The binder covers a surface of helices and connecting loops on a bacterial carrier domain-containing protein, where nonpolar side chains lie among serines, an asparagine and charged residues. The binder is an antibody Fv, with VH and VL each numbered sequentially along the chain shown. All structures and binding outcomes here are computed predictions, not measurements.

Target: MLTHDEVVTRLCELLTPFKKEGVILESNTQLVADLGLDSMQVMELLSTIEDEFDISVPLNIVPEVRTVHDLADRISKLVVPAS

Starting design: VH: EVQLVESGGGLVQPGGSLRLSCAASGFTLKSGETNWVRQAPGKGLEWVGEIRSKSDSDTTHYAESVKGRFTISRDDSKNSLYLQMNSLKTEDTAVYYCAREVFDLDDSTGVWDSRFPWGQGTTVTVSS VL: DIVMTQTPLSLSVTPGQPASISCKSSQSVADPFGRALLNWVLQKPGQSPQRLIYEVSNRDSGVPDRFSGSGSGTDFTLKISRVEAEDVGVYYCMQTLEGYTFGQGTKLEIK

Here is the predicted structure of the unmutated complex.
């Protein structure tokens, strides 16, 4: 079972291709404000996440996700079966 | 900028086949699920089927009324969706639309906008 | 299958008066995060459908604020606070949780 911190670590690894000079990849990193991702890059990231975690990610989470932490919270719920 | 355009409709006899196309621009089809919806003359909207994202293995699902006769596919290199219709019946006569939800980032506000493009529709007439 | 039931099926409204359309689903339309995937779609005469409201109450860009959506559980409502001539057409509720399922449509006319 993946912890929230483990999900954050794997997300930061997946974000490496989008890393810009001088930007630190960590839990509070903002996908748009810090990394400058556009719509298509976010969709590419979600596709990569679906493959990495073997999950299906509803696209309607996108407006709710600002930081790596926010994204990890959503992924953690999808990886852990609902009780 | 976000747009879907259907084509390929026409007149066909019962038992015939027809292939519809849906071309997308301003976003990529493979990143999400895309649907075919039809509307018989004077009737409401009816779902035909879907194809899911590339990362969800392009899984397809169909309404019971078309299952086994219709096949949805996607060509990622052309950013286009297809509906292959076989064994057509008169009750398949309708305007056919492709549609899906698209999330788009507003650069000026940093706020995501949800859009739901529909194409203009393409007419299929199944008649003797 | 999720069945969507709409009432009324027809409305005739004097310009400037309010209108209200009800939609009931046969089962939950909530996603894994508890968001109801309930939409309102308008088809104006001779045009393709266009979405007005998503996730119960969110207006699409360019949709006037006289349109509002509400509801919870399986009961949903679209309200138009002051109907205008451009609002004529057929209104559908649509769930997007499992395929798309539409209500029967409500035809709005100006009298």
């Amino acid at each position: 079972m993946l912890t929230h911190d483990e999900v954050v670590t794997r997300l930061c690894e997946l974000l490496t291709p989008f890393k810009k000079e001088g930007v630190i990849l960590e839990s509070n990193t903002q996908l748009v404000a810090d990394l400058g991702l556009d719509s298509m890059q976010v969709m590419e990231l979600l596709s990569t996440i679906e493959d990495e975690f073997d999950i299906s990610v509803p696209l309607n989470i996108v407006p709710e996700v600002r930081t790596v932490h926010d994204l990890a919270d959503r992924i953690s719920k999808l990886v852990v079966p609902a009780s | 900028e976000v747009q879907l355009v259907e084509s390929g409709g026409g007149l066909v006899q019962p038992g015939g086949s027809l292939r519809l196309s849906c071309a997308a621009s301003g976003f990529t089809l493979k990143s999400g699920e895309t649907n075919w919806v039809r509307q018989a003359p004077g009737k409401g909207l009816e779902w035909v089927g879907e194809i899911r994202s590339k990362s969800d293995s392009d899984t397809t699902h169909y309404a019971e009324s078309v299952k086994g006769r219709f096949t949805i596919s996607r060509d990622d290199s052309k950013n286009s969706l297809y509906l292959q219709m076989n064994s057509l019946k008169t009750e398949d006569t309708a305007v056919y639309y492709c549609a899906r939800e698209v999330f788009d980032l507003d650069d000026s506000t940093g706020v995501w906008d949800s859009r739901f493009p529909w194409g203009q529709g393409t007419t299929v007439t199944v008649s003797s | 299958d999720i069945v969507m039931t709409q009432t009324p099926l027809s409305l005739s409204v004097t310009p400037g008066q309010p209108a209200s359309i009800s939609c009931k689903s046969s089962q939950s339309v909530a996603d894994p995060f508890g968001r109801a995937l309930l939409n309102w779609v308008l088809q104006k005469p001779g045009q393709s459908p266009q979405r007005l409201i998503y996730e119960v109450s969110n207006r699409d860009s360019g949709v006037p604020d006289r349109f509002s959506g509400s509801g919870s559980g399986t009961d949903f409502t679209l309200k138009i606070s002051r109907v205008e001539a451009e609002d004529v057409g057929v209104y559908y509720c649509m769930q997007t949780l499992e395929g798309y399922t539409f209500g029967q449509g409500t035809k709005l006319e100006i009298k």

At the start, VH F103 and VH W112 lie against a patch that includes target V42, M43, L59 and P63. CDR-H2 meets target S47 and E50, while VL surrounds target N60 and reaches K77 and L78. Binder residues carry a VH or VL label throughout, and unlabelled residues belong to the target. Each variant is built on and compared with the template, the best design so far.

Would VH S55G be a step backward for this binder?

Result: No, it is a large predicted step forward. The CDR-H2 serine rests against target S47 and E50 and hydrogen-bonds to E50, whereas glycine bonds to S47 through its backbone. VH S53 takes over the bond to E50, and VH D56 settles against target S56. Removing the side chain may let the loop seat more comfortably. This variant becomes the template.

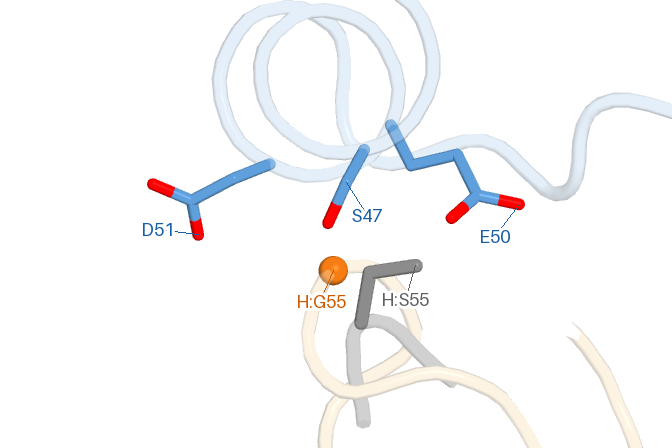
VH S55G, with the old side chain in gray, the new residue in orange and target S47, E50 and D51 in blue. Dashes in these pictures mark polar contacts in a single prediction; the description keeps to bonds found in a majority of the models.

Can you tell whether VH G55A improves or worsens binding?

Result: It worsens predicted binding. Alanine touches target E50 and S56, but the backbone bond to S47 disappears, as does the bond from VH S53 to E50. With both serine and alanine trailing glycine, this loop probably needs glycine's small size or backbone freedom. The template keeps glycine.

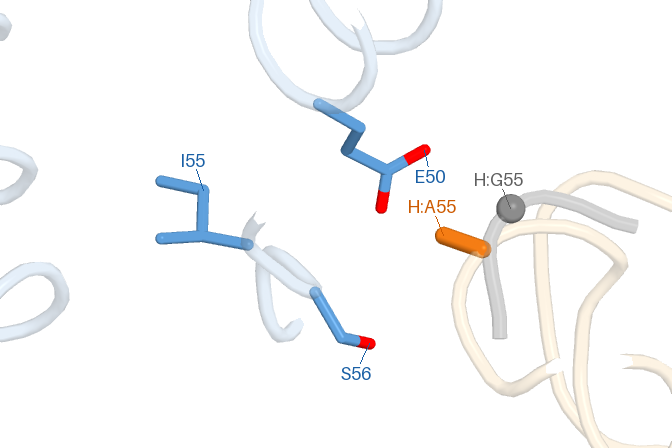
VH G55A near target E50, I55 and S56, with the old binder laid onto the new pose.

True or false: compared with the template, VH F103W changes binding very little.

Result: False; predicted binding improves. Both rings at this CDR-H3 position lie against target L59, N60, V62 and P63. The partners are unchanged, so the larger indole presumably covers this mostly nonpolar patch more fully. The swap is carried forward.

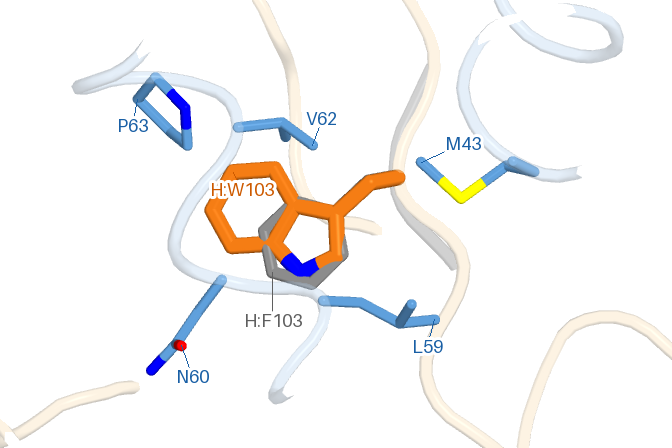
VH F103W beside target M43, L59, N60, V62 and P63.

True or false: VH D56K would cost the binder some of its binding.

Result: False; predicted binding stays about level. The CDR-H2 aspartate sits near the like charge of target E50. Lysine forms a salt bridge there and keeps the hydrogen bond to target S56. The contacts look better and do not explain the lack of gain. The template is unchanged.

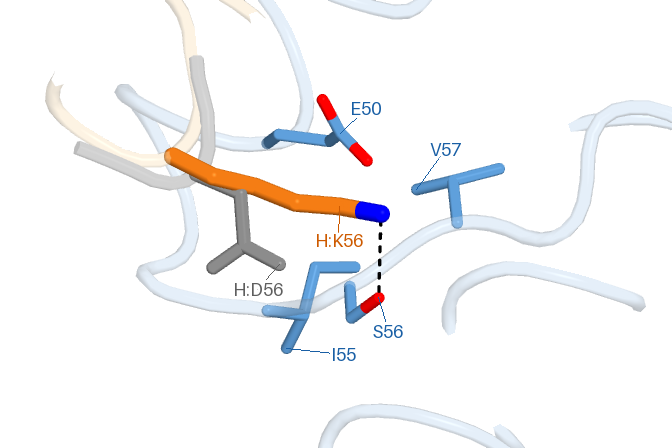
VH D56K with target E50, I55, S56 and V57.

Does VL E55D give this binder better affinity than the template has?

Result: No, predicted affinity is about equal. Either acid at this CDR-L2 position hydrogen-bonds to target N60, so the shorter side chain apparently reaches well enough. Glutamate stays.

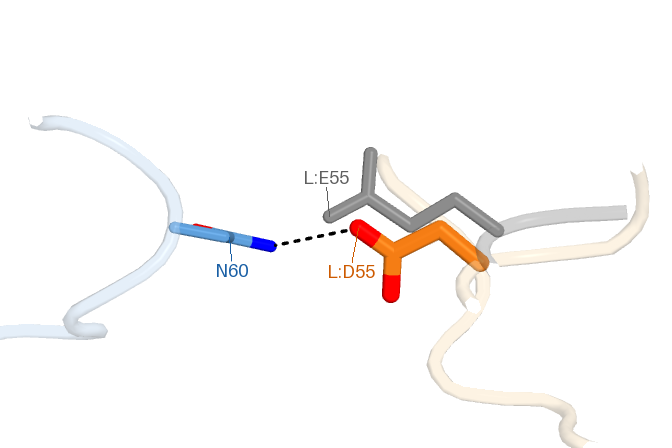
VL E55D next to target N60.

Would the VL R35T variant be preferred over the template for engaging the target?

Result: No; neither is predicted to bind better. The CDR-L1 arginine bonds to the backbone of target N60 and forms a salt bridge with E64, while threonine only grazes N60. Those polar contacts may be worth little once the cost of ordering arginine and displacing water is paid. The template stands.

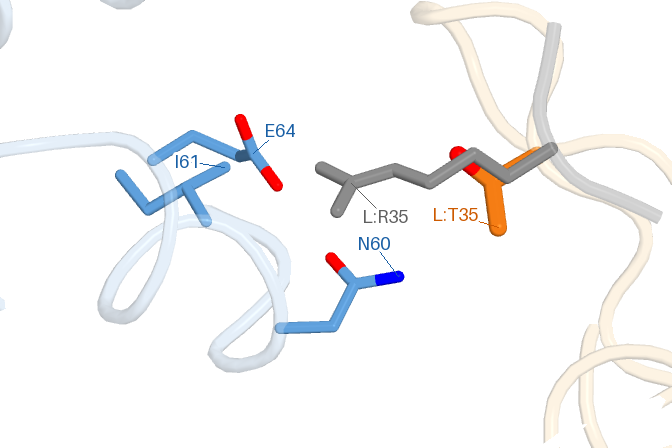
VL R35T with target N60, I61 and E64.

Would VL R35N be a step backward?

Result: No, the prediction is more like standing still. Asparagine also gives up the bridge to target E64 and makes only slight contact with N60, further suggesting that the arginine is dispensable. The swap is not adopted.

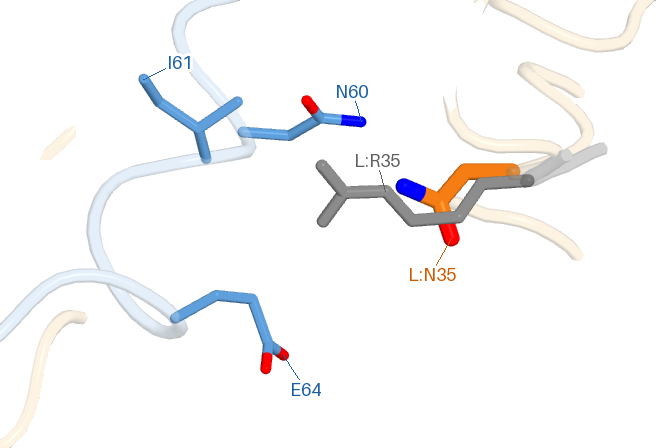
VL R35N with target N60, I61 and E64.

Does VH S31N improve or worsen binding to the target?

Result: Neither; it looks neutral in the prediction. The CDR-H1 serine touches target M43, and asparagine extends that contact to E44. Trading one small polar group for another probably offers the nonpolar methionine little. The template is unchanged.

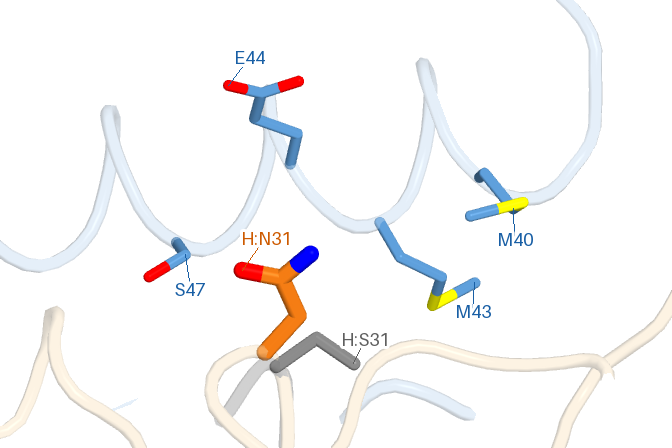
VH S31N near target M40, M43, E44 and S47.

True or false: VH W103T changes binding very little.

Result: False; predicted binding deteriorates sharply. Tryptophan covers target L59, N60, V62 and P63, but the threonine variant cannot be placed reliably, so its contacts are unknown. A small polar side chain likely leaves much of that patch uncovered. Tryptophan stays.

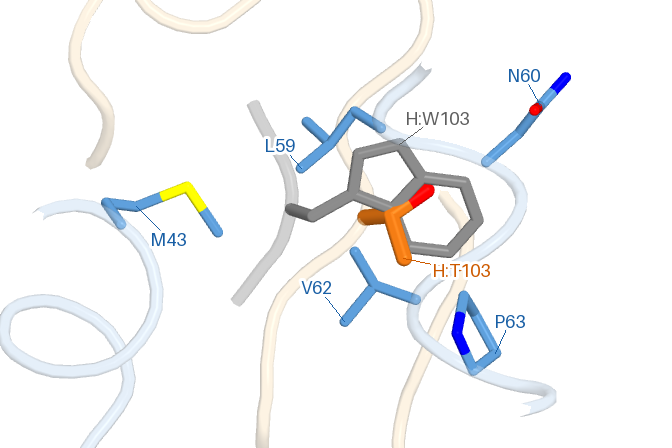
VH W103T with target M43, L59, N60, V62 and P63.

True or false: VH W103V would cost the binder some of its binding.

Result: True, much of the predicted binding is lost. Valine reaches target M43, L59, V62 and P63 but misses N60, and VH G55 loses its bond to S47. Nonpolar character alone seems insufficient: tryptophan leads phenylalanine, and both small residues fall far behind it, which points to a need for a broad ring. The swap is dropped.

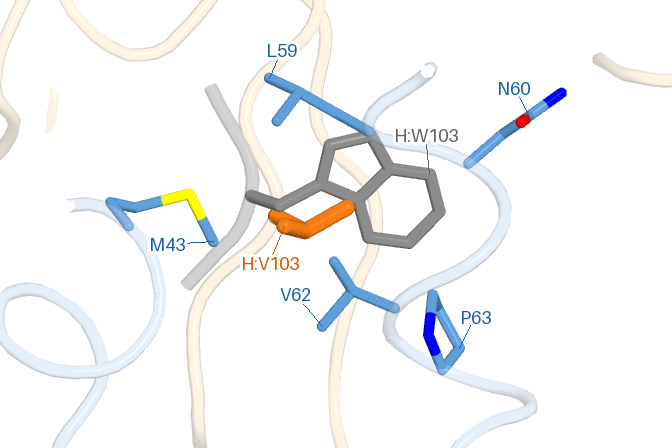
VH W103V with target M43, L59, N60, V62 and P63.

Does VH D104N give better affinity than the template has?

Result: No, about equal affinity is predicted. The CDR-H3 aspartate hydrogen-bonds to target S39, which asparagine merely brushes. That bond seems to add little, perhaps because the backbone of VH L105 also holds S39. The template keeps aspartate.

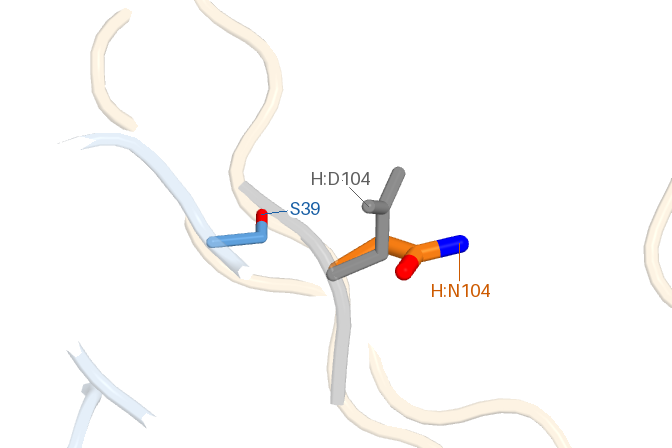
VH D104N beside target S39.

Would the variant with VH W112F and VL D31H/F33N be preferred over the template?

Result: No, the template is predicted to bind far better. There, VH W112 in CDR-H3 spans target S39, V42, M43, V62 and P63. In CDR-L1, VL D31 bonds to N60, and VL F33 lies against P58, I61, R74, K77 and L78. The variant yields no trustworthy arrangement. Reduced aromatic packing is a plausible cause, but no single swap can be blamed, and none is kept.

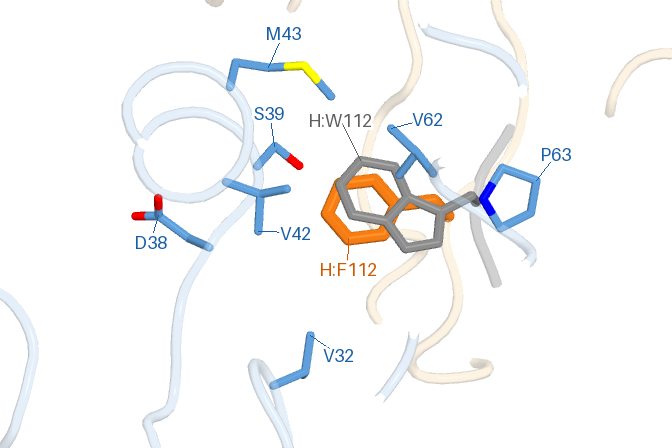
VH W112F with target V32, D38, S39, V42, M43, V62 and P63.

Would VL D31P be a step backward for this binder?

Result: Yes, predicted binding worsens greatly. The hydrogen bond to target N60 goes, and proline finds no lasting partner. VL P32 also loses touch with L78, and VL F33 with P58. Proline's constrained backbone may reshape CDR-L1, so the damage could extend beyond the missing bond. Aspartate stays.

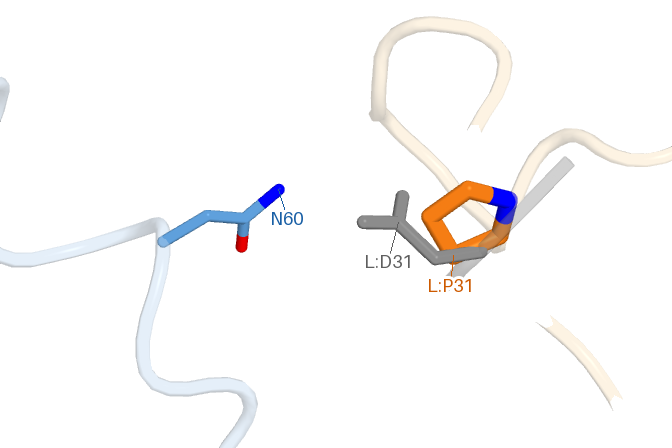
VL D31P near target N60.

Can you tell whether VH R52D/W112L with VL P32M improves or worsens binding?

Result: It greatly worsens predicted binding. In the template, VH R52 in CDR-H2 skims target S56, VH W112 covers the patch around V42 and V62, and VL P32 leans on L78. How the variant would sit is uncertain. Losing the indole may matter, although the charge reversal and the loss of a rigid proline cannot be separated from it. The template stands.

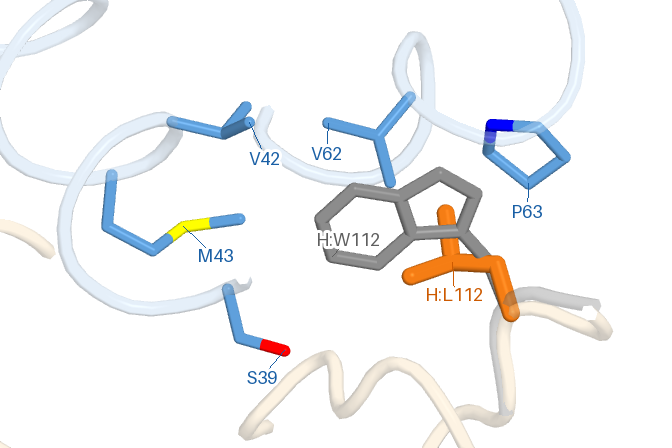
VH W112L near target S39, V42, M43, V62 and P63, with the variant laid onto the earlier design's pose.

True or false: VH S53Y/L105T/W112M changes binding very little.

Result: False; modelled binding falls steeply, and the binder shifts on the target. VH Y53 trades serine's bond to E50 for contact with M40, M43 and E44. VH T105 makes only glancing contacts, where leucine packs against V32 and bonds to S39 through its backbone. VH M112 retains only P63 of tryptophan's partners. A loosened CDR-H3 could explain the shift, but the swaps are not tested separately. All are discarded.

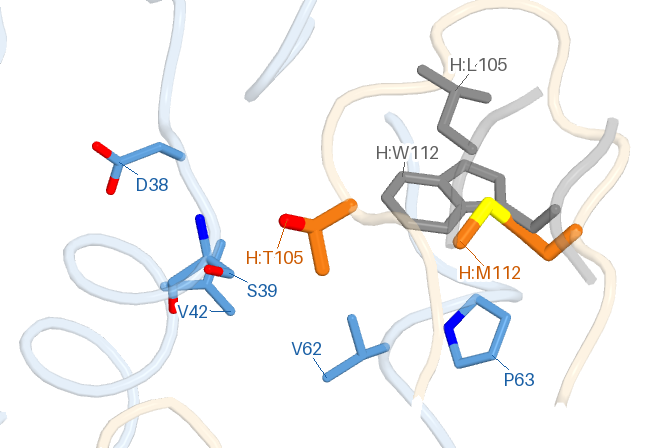
VH L105T/W112M near target D38, S39, V42, V62 and P63, with the old binder laid onto the new pose.

True or false: VH W103T/W112L with VL P32M would cost the binder some of its binding.

Result: True, and the predicted loss is large. Both indoles that meet over target V62 and P63 are removed, along with the proline against L78, and no dependable complex emerges. VH W103T is very damaging alone, so this says little about the other swaps. The template is retained.

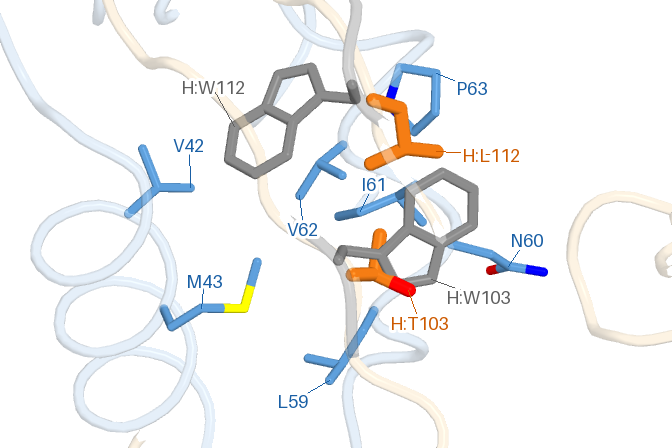
VH W103T/W112L near target V42, M43, L59, V62 and P63, with the variant laid onto the earlier design's pose.

Does VH S31V/S53K with VL R35T give better affinity than the template has?

Result: Yes, predicted affinity is better. VH V31 reaches beyond target M43 to L46, S47 and L59, a largely nonpolar setting suited to valine. VH K53 replaces serine's hydrogen bond to E50 with salt bridges to E50 and D51, and adds hydrogen bonds to S47 and S56. VL T35 again only grazes N60. Elsewhere, VH T28 meets M40 and VH K30 pairs with E44, while VH G55 and VH D56 lose their bonds to S47 and S56, respectively. Since VL R35T is neutral alone, the gain probably comes from one or both VH swaps. All three are carried forward.

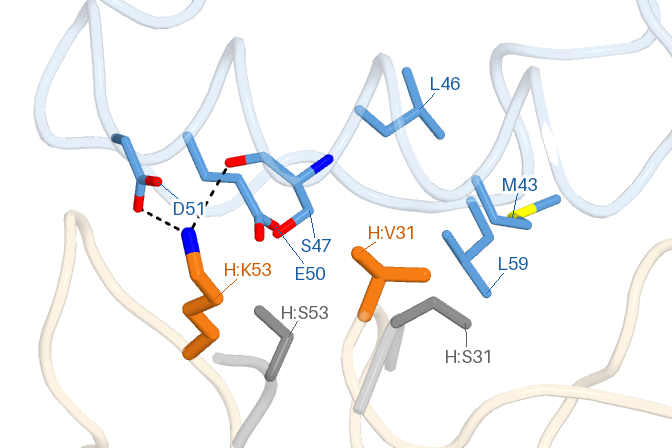
VH S31V/S53K with target M43, L46, S47, E50, D51 and L59.

The best design overall carries VH S31V/S53K/S55G/F103W and VL R35T. It is predicted to bind far better than the start, with a confidently modelled interface.

Final design: VH: EVQLVESGGGLVQPGGSLRLSCAASGFTLKVGETNWVRQAPGKGLEWVGEIRKKGDSDTTHYAESVKGRFTISRDDSKNSLYLQMNSLKTEDTAVYYCAREVWDLDDSTGVWDSRFPWGQGTTVTVSS VL: DIVMTQTPLSLSVTPGQPASISCKSSQSVADPFGTALLNWVLQKPGQSPQRLIYEVSNRDSGVPDRFSGSGSGTDFTLKISRVEAEDVGVYYCMQTLEGYTFGQGTKLEIK

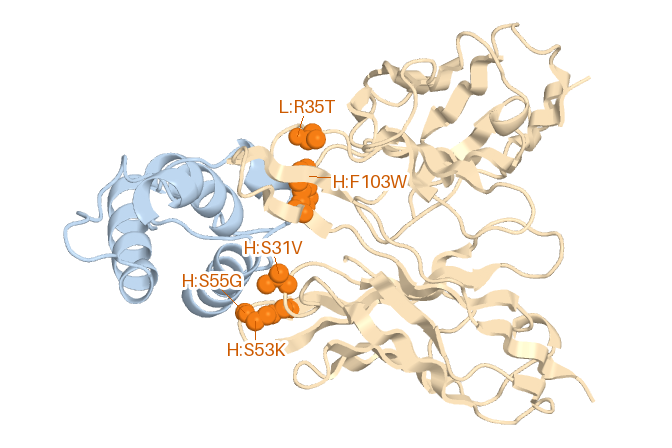
The whole final complex, with the target in pale blue, the binder in pale orange and side chains that differ from the start as orange spheres.

Against this target, the predictions favor large aromatic side chains over the patch formed by V42, M43, L59, V62 and P63. Tryptophan is the best residue tried at VH 103. VH W112 appears important too, as may VH L105 and VL F33, though these are changed only in combinations. Along the target helix from M43 to D51, the favored arrangement is glycine at VH 55, with a nonpolar valine at VH 31 and a positive lysine at VH 53, the last two supported only jointly. Near target N60, it keeps aspartate at VL 31 and accepts either acid at VL 55.

VL 35, VH 56 and VH 104 tolerate the swaps tried, so a salt bridge or hydrogen bond gained or lost need not change predicted binding. The predictions argue against small residues at VH 103, a side chain at VH 55, proline at VL 31 and combinations that remove VH W112.